A binder to this site on NADPH-dependent 7-cyano-7-deazaguanine reductase from Wolinella succinogenes faces a mixed surface of strands, loops and a helix end. It must cover nonpolar side chains while satisfying neighbouring charges and backbone groups that would otherwise bond to water.

Target sequence: MRYGEMEVKNFNPEEIEVWPNRNDRHYTIKITLPEFSCLCPRSGYPDYATVYIEYVPSSLVVELKAIKLYINSFRDRHVSHEDSANEIYDLLYKKLSPKELYLKMDFNPRGNVHTIIEIDSKKN

Starting minibinder, 66 residues: QPSEEAKKLYDEAVKRFDKFMEKNPGKISARIKKTLEQILPIVYNGAASLKDLDYLLEKALLEEKQ

Co-folded model of the target and the binder:
Amino acid sequence: MRYGEMEVKNFNPEEIEVWPNRNDRHYTIKITLPEFSCLCPRSGYPDYATVYIEYVPSSLVVELKAIKLYINSFRDRHVSHEDSANEIYDLLYKKLSPKELYLKMDFNPRGNVHTIIEIDSKKN
Amino acid sequence: QPSEEAKKLYDEAVKRFDKFMEKNPGKISARIKKTLEQILPIVYNGAASLKDLDYLLEKALLEEKQ
């Protein structure tokens, strides 16, 4: 699995580069990505959001360009607000196994509806 | 660029990882083990050392006790 897994991961378009966390203290990393977009699965119209990621690292931290590229990869994806948020959360939780993970997606209002999705590892 | 040194370090990292897991059976969950496996290619690409690997493995063991 080790060498073969490396080859499969290298071809995976969702591969997120990670770095070792060399610090022992408890600390929170907060990342704001204001340029999320995806396509509504019913209408095909674009949905825009700001993504807020907050985590307390264990062994690994995410490389910032990698997370930016991952978030931008949703641009042509047909996905609901709820499914995109949960997919991002699940990937980050799996990749990083952080002590704490919080995700908020603040979708731009459409048709007088404002959707905010929050997922918090402390409430799961 | 990866070199033969990088490949040798990777092979040593895998060896240390496997030995650590064998020495600590059942002490690290499957989920955490899978996360830690990501350290191995970081050693290969030069962003981590074997010392970093050893440190992160011991840190993970202590954190699982919490």
């Amino acid at each position: 699995m080790r060498y073969g897994e490396m080859e499969v991961k290298n071809f995976n378009p969702e591969e997120i580069e990670v770095w070792p966390n060399r610090n022992d203290r408890h600390y929170t990393i907060k990342i704001t990505l204001p340029e999320f977009s995806c396509l509504c699965p019913r209408s095909g119209y674009p949905d825009y959001a700001t993504v807020y990621i907050e985590y307390v690292p264990s062994s690994l931290v995410v490389e910032l360009k990698a997370i930016k590229l991952y978030i931008n990869s949703f641009r042509d994806r047909h996905v609901s607000h709820e499914d995109s948020a949960n997919e991002i959360y699940d990937l980050l939780y799996k990749k990083l196994s952080p002590k704490e993970l919080y995700l908020k997606m603040d979708f731009n209002p459409r048709g007088n509806v404002h959707t905010i999705i929050e997922i918090d590892s402390k409430k799961n | 660029q990866p070199s033969e040194e990088a490949k040798k370090l990777y092979d040593e990292a895998v060896k240390r990882f496997d030995k650590f897991m064998e020495k600590n059976p059942g002490k690290i969950s499957a989920r955490i083990k899978k996360t830690l496996e990501q350290i191995l290619p970081i050693v290969y690409n030069g962003a981590a050392s074997l010392k970093d690997l050893d440190y992160l493995l011991e840190k993970a063991l202590l954190e699982e006790k919490q």

All structures and outcomes here come from comparing computed models, not from measurement. Each mutant is made from the best design so far, called the parent. Residues belong to the binder unless marked as the target's.

## Mutant 1: Q38Y and E63Y

Predicted affinity after Q38Y and E63Y falls far below the parent's. Q38, on helix 2, lies against target L60 and hydrogen-bonds to target K95, while E63, on helix 3, pairs with target K99. Bulky, neutral tyrosines may be unable to replace those bonds, but the mutant cannot be placed reliably enough to tell.

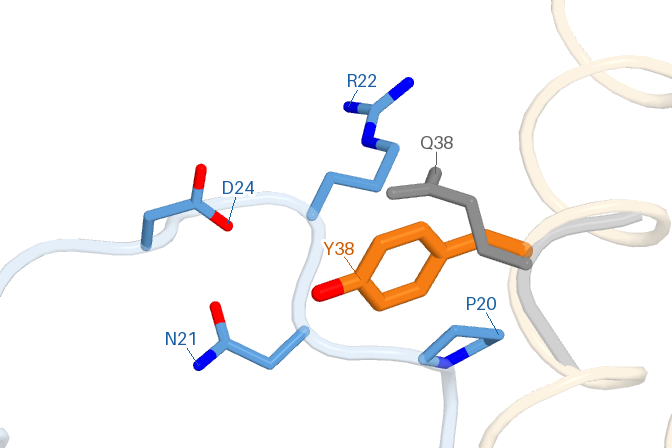
Q38Y near target P20, N21, R22 and D24, with the old binder overlaid on the new pose (old side chain gray, new orange, target blue). Each close-up shows one of several predicted models, with close polar atoms joined by dashes; the discussion ignores those that don't recur across predictions.

## Mutant 2: K34N and T35G

Compared with the parent, K34N with T35G is predicted to bind better, and both are carried forward. On helix 2, K34 sits near the like charge of target K94. Asparagine removes that likely repulsion and hydrogen-bonds to the target's K94 backbone and S97. Glycine gives up threonine's bond to target S97 but may allow a closer approach. Either mutation could be responsible.

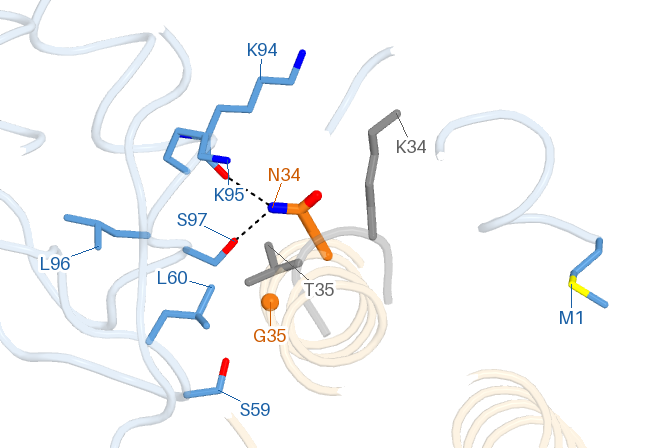
K34N and T35G with target S59, L60, K94 and S97.

## Mutant 3: Q38W and I42F

According to the model, Q38W with I42F greatly weakens binding. In the parent, Q38 bonds to the backbone of target K94 and K95, and I42, one turn along, rests on target V18 and P20. No dependable arrangement emerges, perhaps because the rings are too large for this helix face.

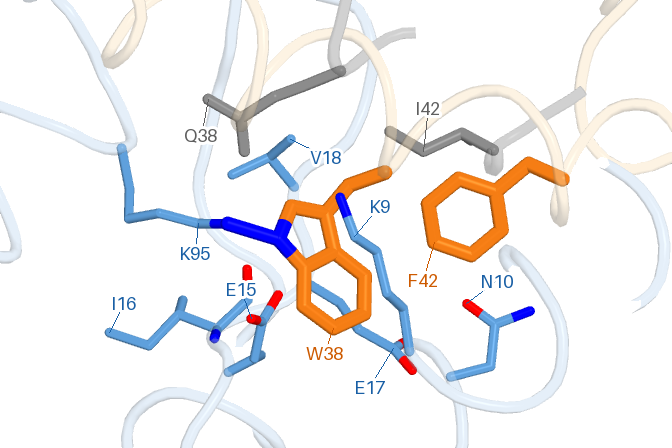
Q38W and I42F with target E17, V18 and K95.

## Mutant 4: D11N and I42W

D11N with I42W gives a much poorer predicted binder, with no trustworthy placement. D11, on helix 1, has no lasting target contact, so suspicion falls on tryptophan crowding target V18 and P20, although neither mutation is tested alone.

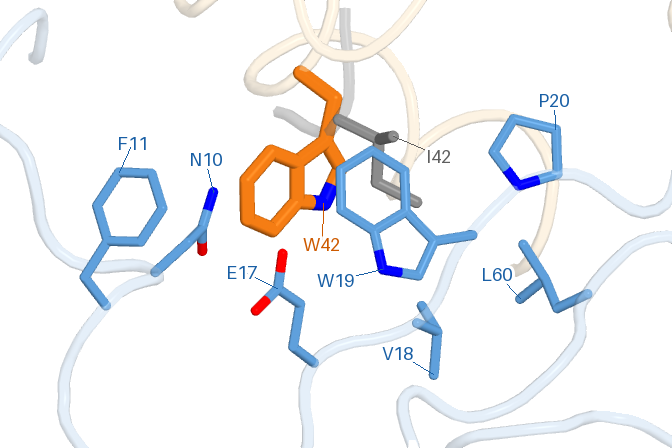
I42W with target V18, W19, P20 and L60.

## Mutant 5: G35A and K59R

In silico, affinity drops steeply with G35A and K59R. G35 grazes target S59, L60 and S97, where even a methyl group may not fit. Arginine could also disturb the bond from K59, on helix 3, to the target's N23 backbone. The modelled complex is too uncertain to separate these explanations.

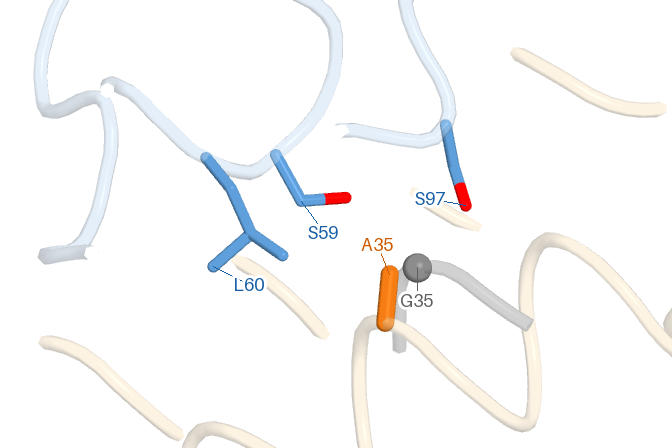
G35A with target S59, L60 and S97.

## Mutant 6: A48I and L56Y

Computed affinity decreases sharply following A48I and L56Y. Loop position 48 and helix 3 position 56 both keep touching target P20, and tyrosine adds a bond to the target's N21 backbone. However, I39 leaves target P20 and L60, suggesting that the added bulk displaces helix 2.

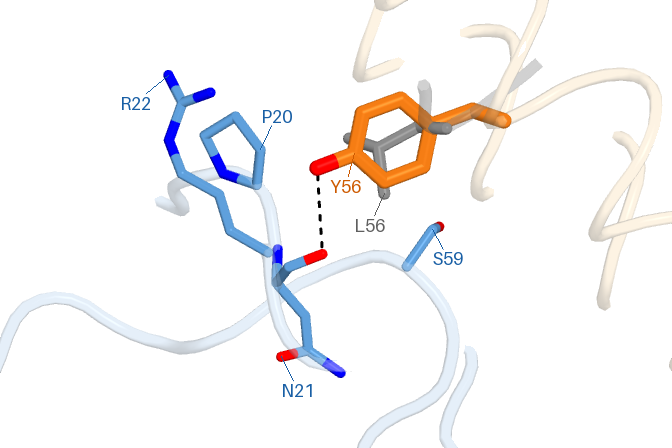
L56Y with target P20, N21, R22 and S59.

## Mutant 7: F17S and N45V

Set against the parent, F17S with N45V is predicted to be worse. Position 17, on helix 1, loses a faint contact with target R2, while position 45, on helix 2, exchanges target F11 for target M1. Q38 also loses its bond to the target's K94 backbone, which may contribute.

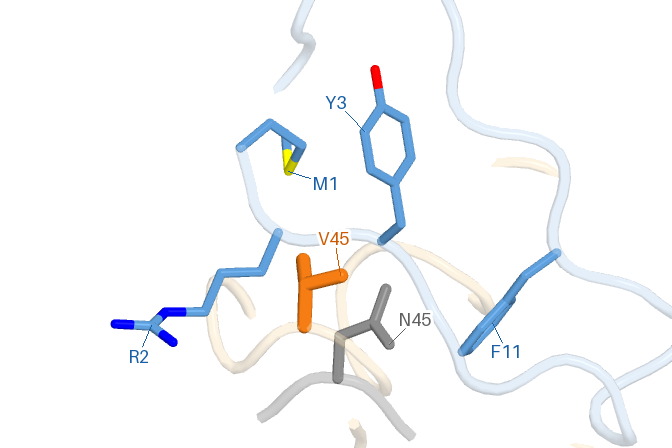
N45V with target M1, R2, Y3 and F11.

## Mutant 8: N34L and A47I

The model indicates that N34L with A47I reduces binding. Leucine's side chain cannot make asparagine's hydrogen bonds to target K94 and S97. In the loop, I47 keeps target W19 and adds contact with target E17, apparently without making up the loss.

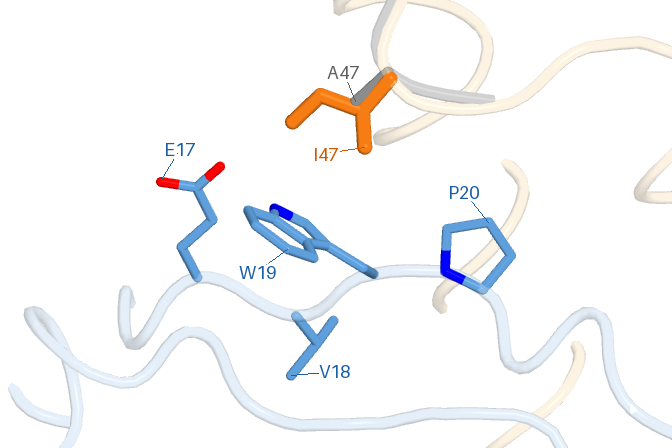
A47I with target E17, V18, W19 and P20.

## Mutant 9: G35M and A47D

G35M with A47D makes a far weaker binder in the prediction, and its position is unresolved. Methionine probably crowds the space beside target S59 and L60. Aspartate replaces an alanine resting on target W19 and may repel nearby target E17.

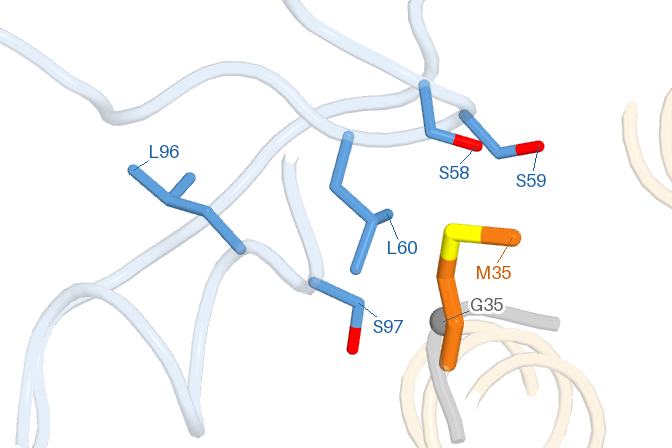
G35M with target S58, S59, L60 and S97.

## Mutant 10: E37K and P41A

In silico, affinity with E37K and P41A is about level with the parent, which is retained. Helix 2 loses both E37's salt bridge to target R2 and P41's contact with target Y3. These contacts with the target's N-terminus therefore seem dispensable.

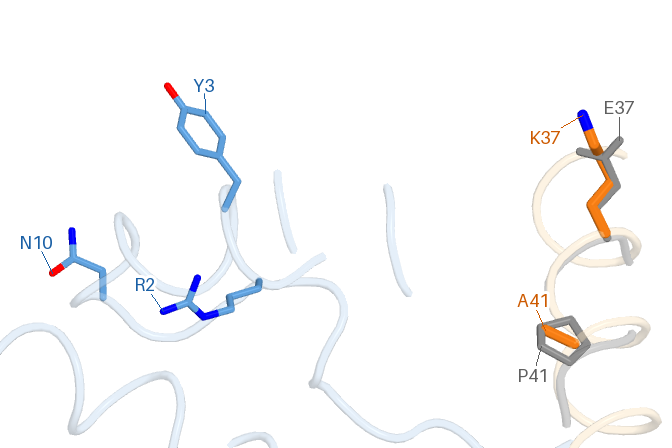
E37K and P41A with target R2, Y3 and N10.

## Mutant 11: P41K and Y55A

Predicted affinity rises slightly after P41K and Y55A, making this the new parent. Position 41 trades target Y3 for target M6, position 55 on helix 3 releases target R22, and I39 gains target S59. The contacts do not clearly explain the small gain.

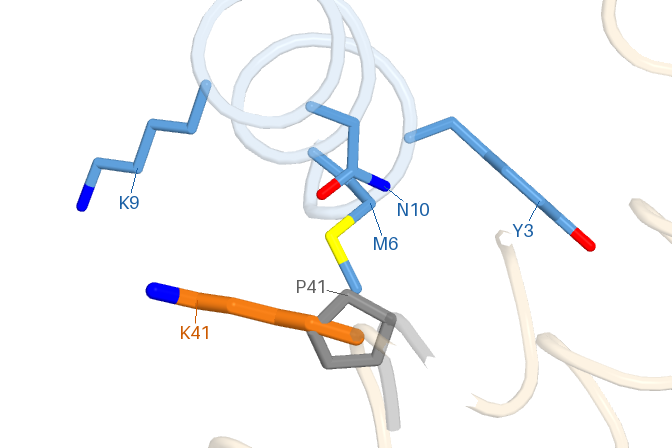
P41K with target Y3, M6, K9 and N10.

## Mutant 12: I39M and N45R

Relative to the parent, I39M with N45R is computed to be far worse. Branched I39, on helix 2, nestles against target P20, S59 and L60, whereas methionine keeps only the proline. R45 forms a salt bridge with target E17, but the binder shifts and R31 loses hydrogen bonds to the target's S97 and P98 backbone.

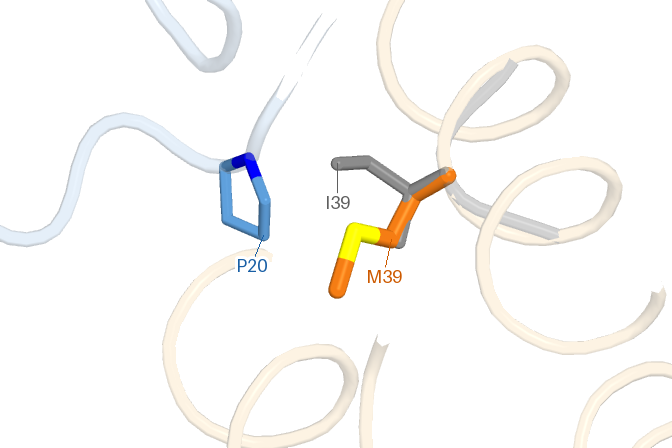
I39M and target P20, with the old binder overlaid on the new pose.

## Mutant 13: R31S and I39L

In the model, R31S with I39L severely reduces binding and leaves no credible complex. Serine is probably too short to reproduce R31's reach from helix 2 across target S97 and P98. Leucine branches differently from isoleucine and may also fit poorly.

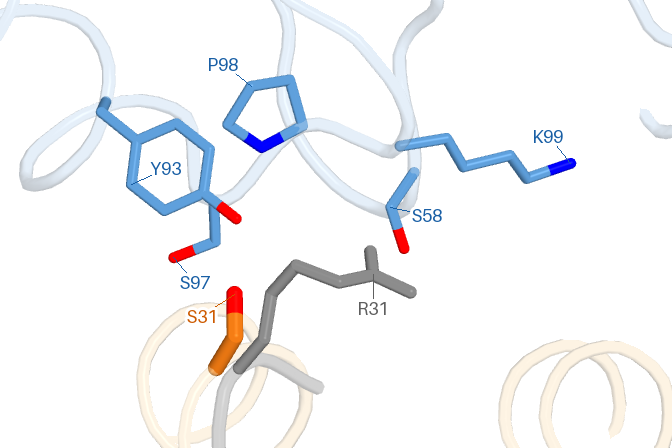
R31S with target Y93, S97, P98 and K99.

## Mutant 14: I39M and S49T

I39M with S49T yields a weaker predicted binder. Loop position 49 has no persistent target contact before or after. Methionine again loses target S59 and L60, the binder again shifts, and R31 loses the same bonds. The repetition points to I39M without isolating it.

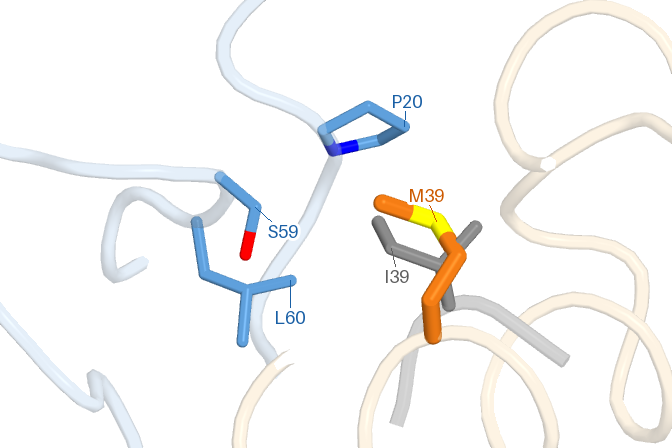
I39M with target P20, S59 and L60.

## Mutant 15: A47R and E58K

In silico, A47R with E58K improves affinity over the parent, and both are kept. R47 preserves contact with target W19 and adds a salt bridge to target E17, plausibly suiting both with its hydrocarbon stem and charged tip. Position 58, on helix 3, makes no stable contact either way, though its charge reversal could contribute at a distance.

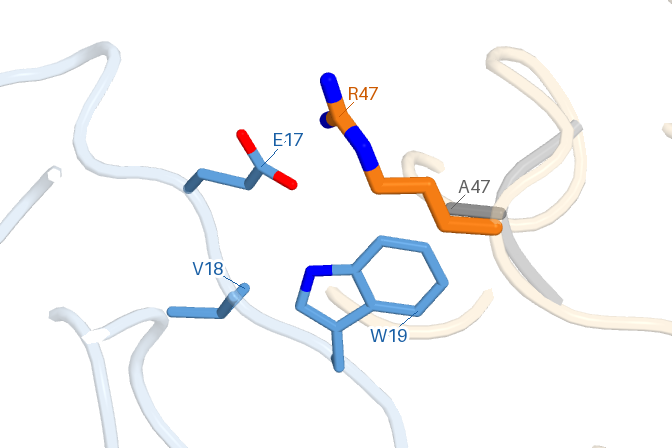
A47R with target E17, V18 and W19.

## Mutant 16: D52I and K59P

Expected affinity plunges following D52I and K59P, and no reliable placement remains. In the parent, these helix 3 residues form salt bridges, D52 with target R22 and K59 with target D24. Both charges disappear, and proline probably distorts the helix.

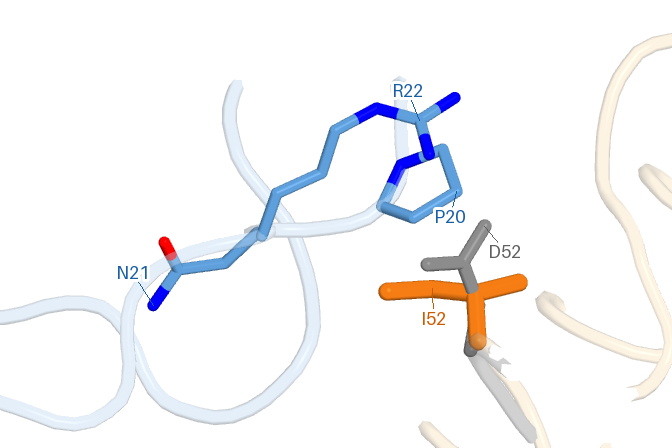
D52I with target P20, N21 and R22, the old binder overlaid on the new pose.

## What this target wants

The best design is mutant 15, carrying K34N, T35G, P41K, A47R, Y55A and E58K. It is predicted to bind far better than the start, with moderate confidence in its interface.

Final sequence: QPSEEAKKLYDEAVKRFDKFMEKNPGKISARIKNGLEQILKIVYNGRASLKDLDALLKKALLEEKQ

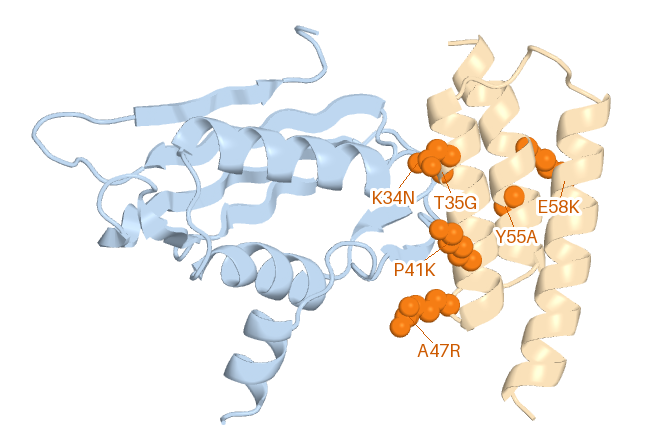
The final complex, with the target pale blue, the binder pale orange and side chains that differ from the start as orange spheres.

Because mutations come in pairs, preferences at single positions are inferences. The predictions favor a compact nonpolar centre on helix 2, with I39 against target P20, S59 and L60, and I42 against target V18, W19 and P20. Beside it, they favor glycine at 35 and hydrogen-bonding R31, N34 and Q38 along the target's stretch from K94 to P98.

Around that centre, they favor complementary charges: R47 for target E17, D52 for target R22 and K59 for target D24. They disfavor lysine or leucine at 34, added bulk at 35, 48 or 56, aromatic rings at 38 or 42, reshaping I39, and proline within helix 3. A new contact at the edge appears to be worth little if the central packing is lost.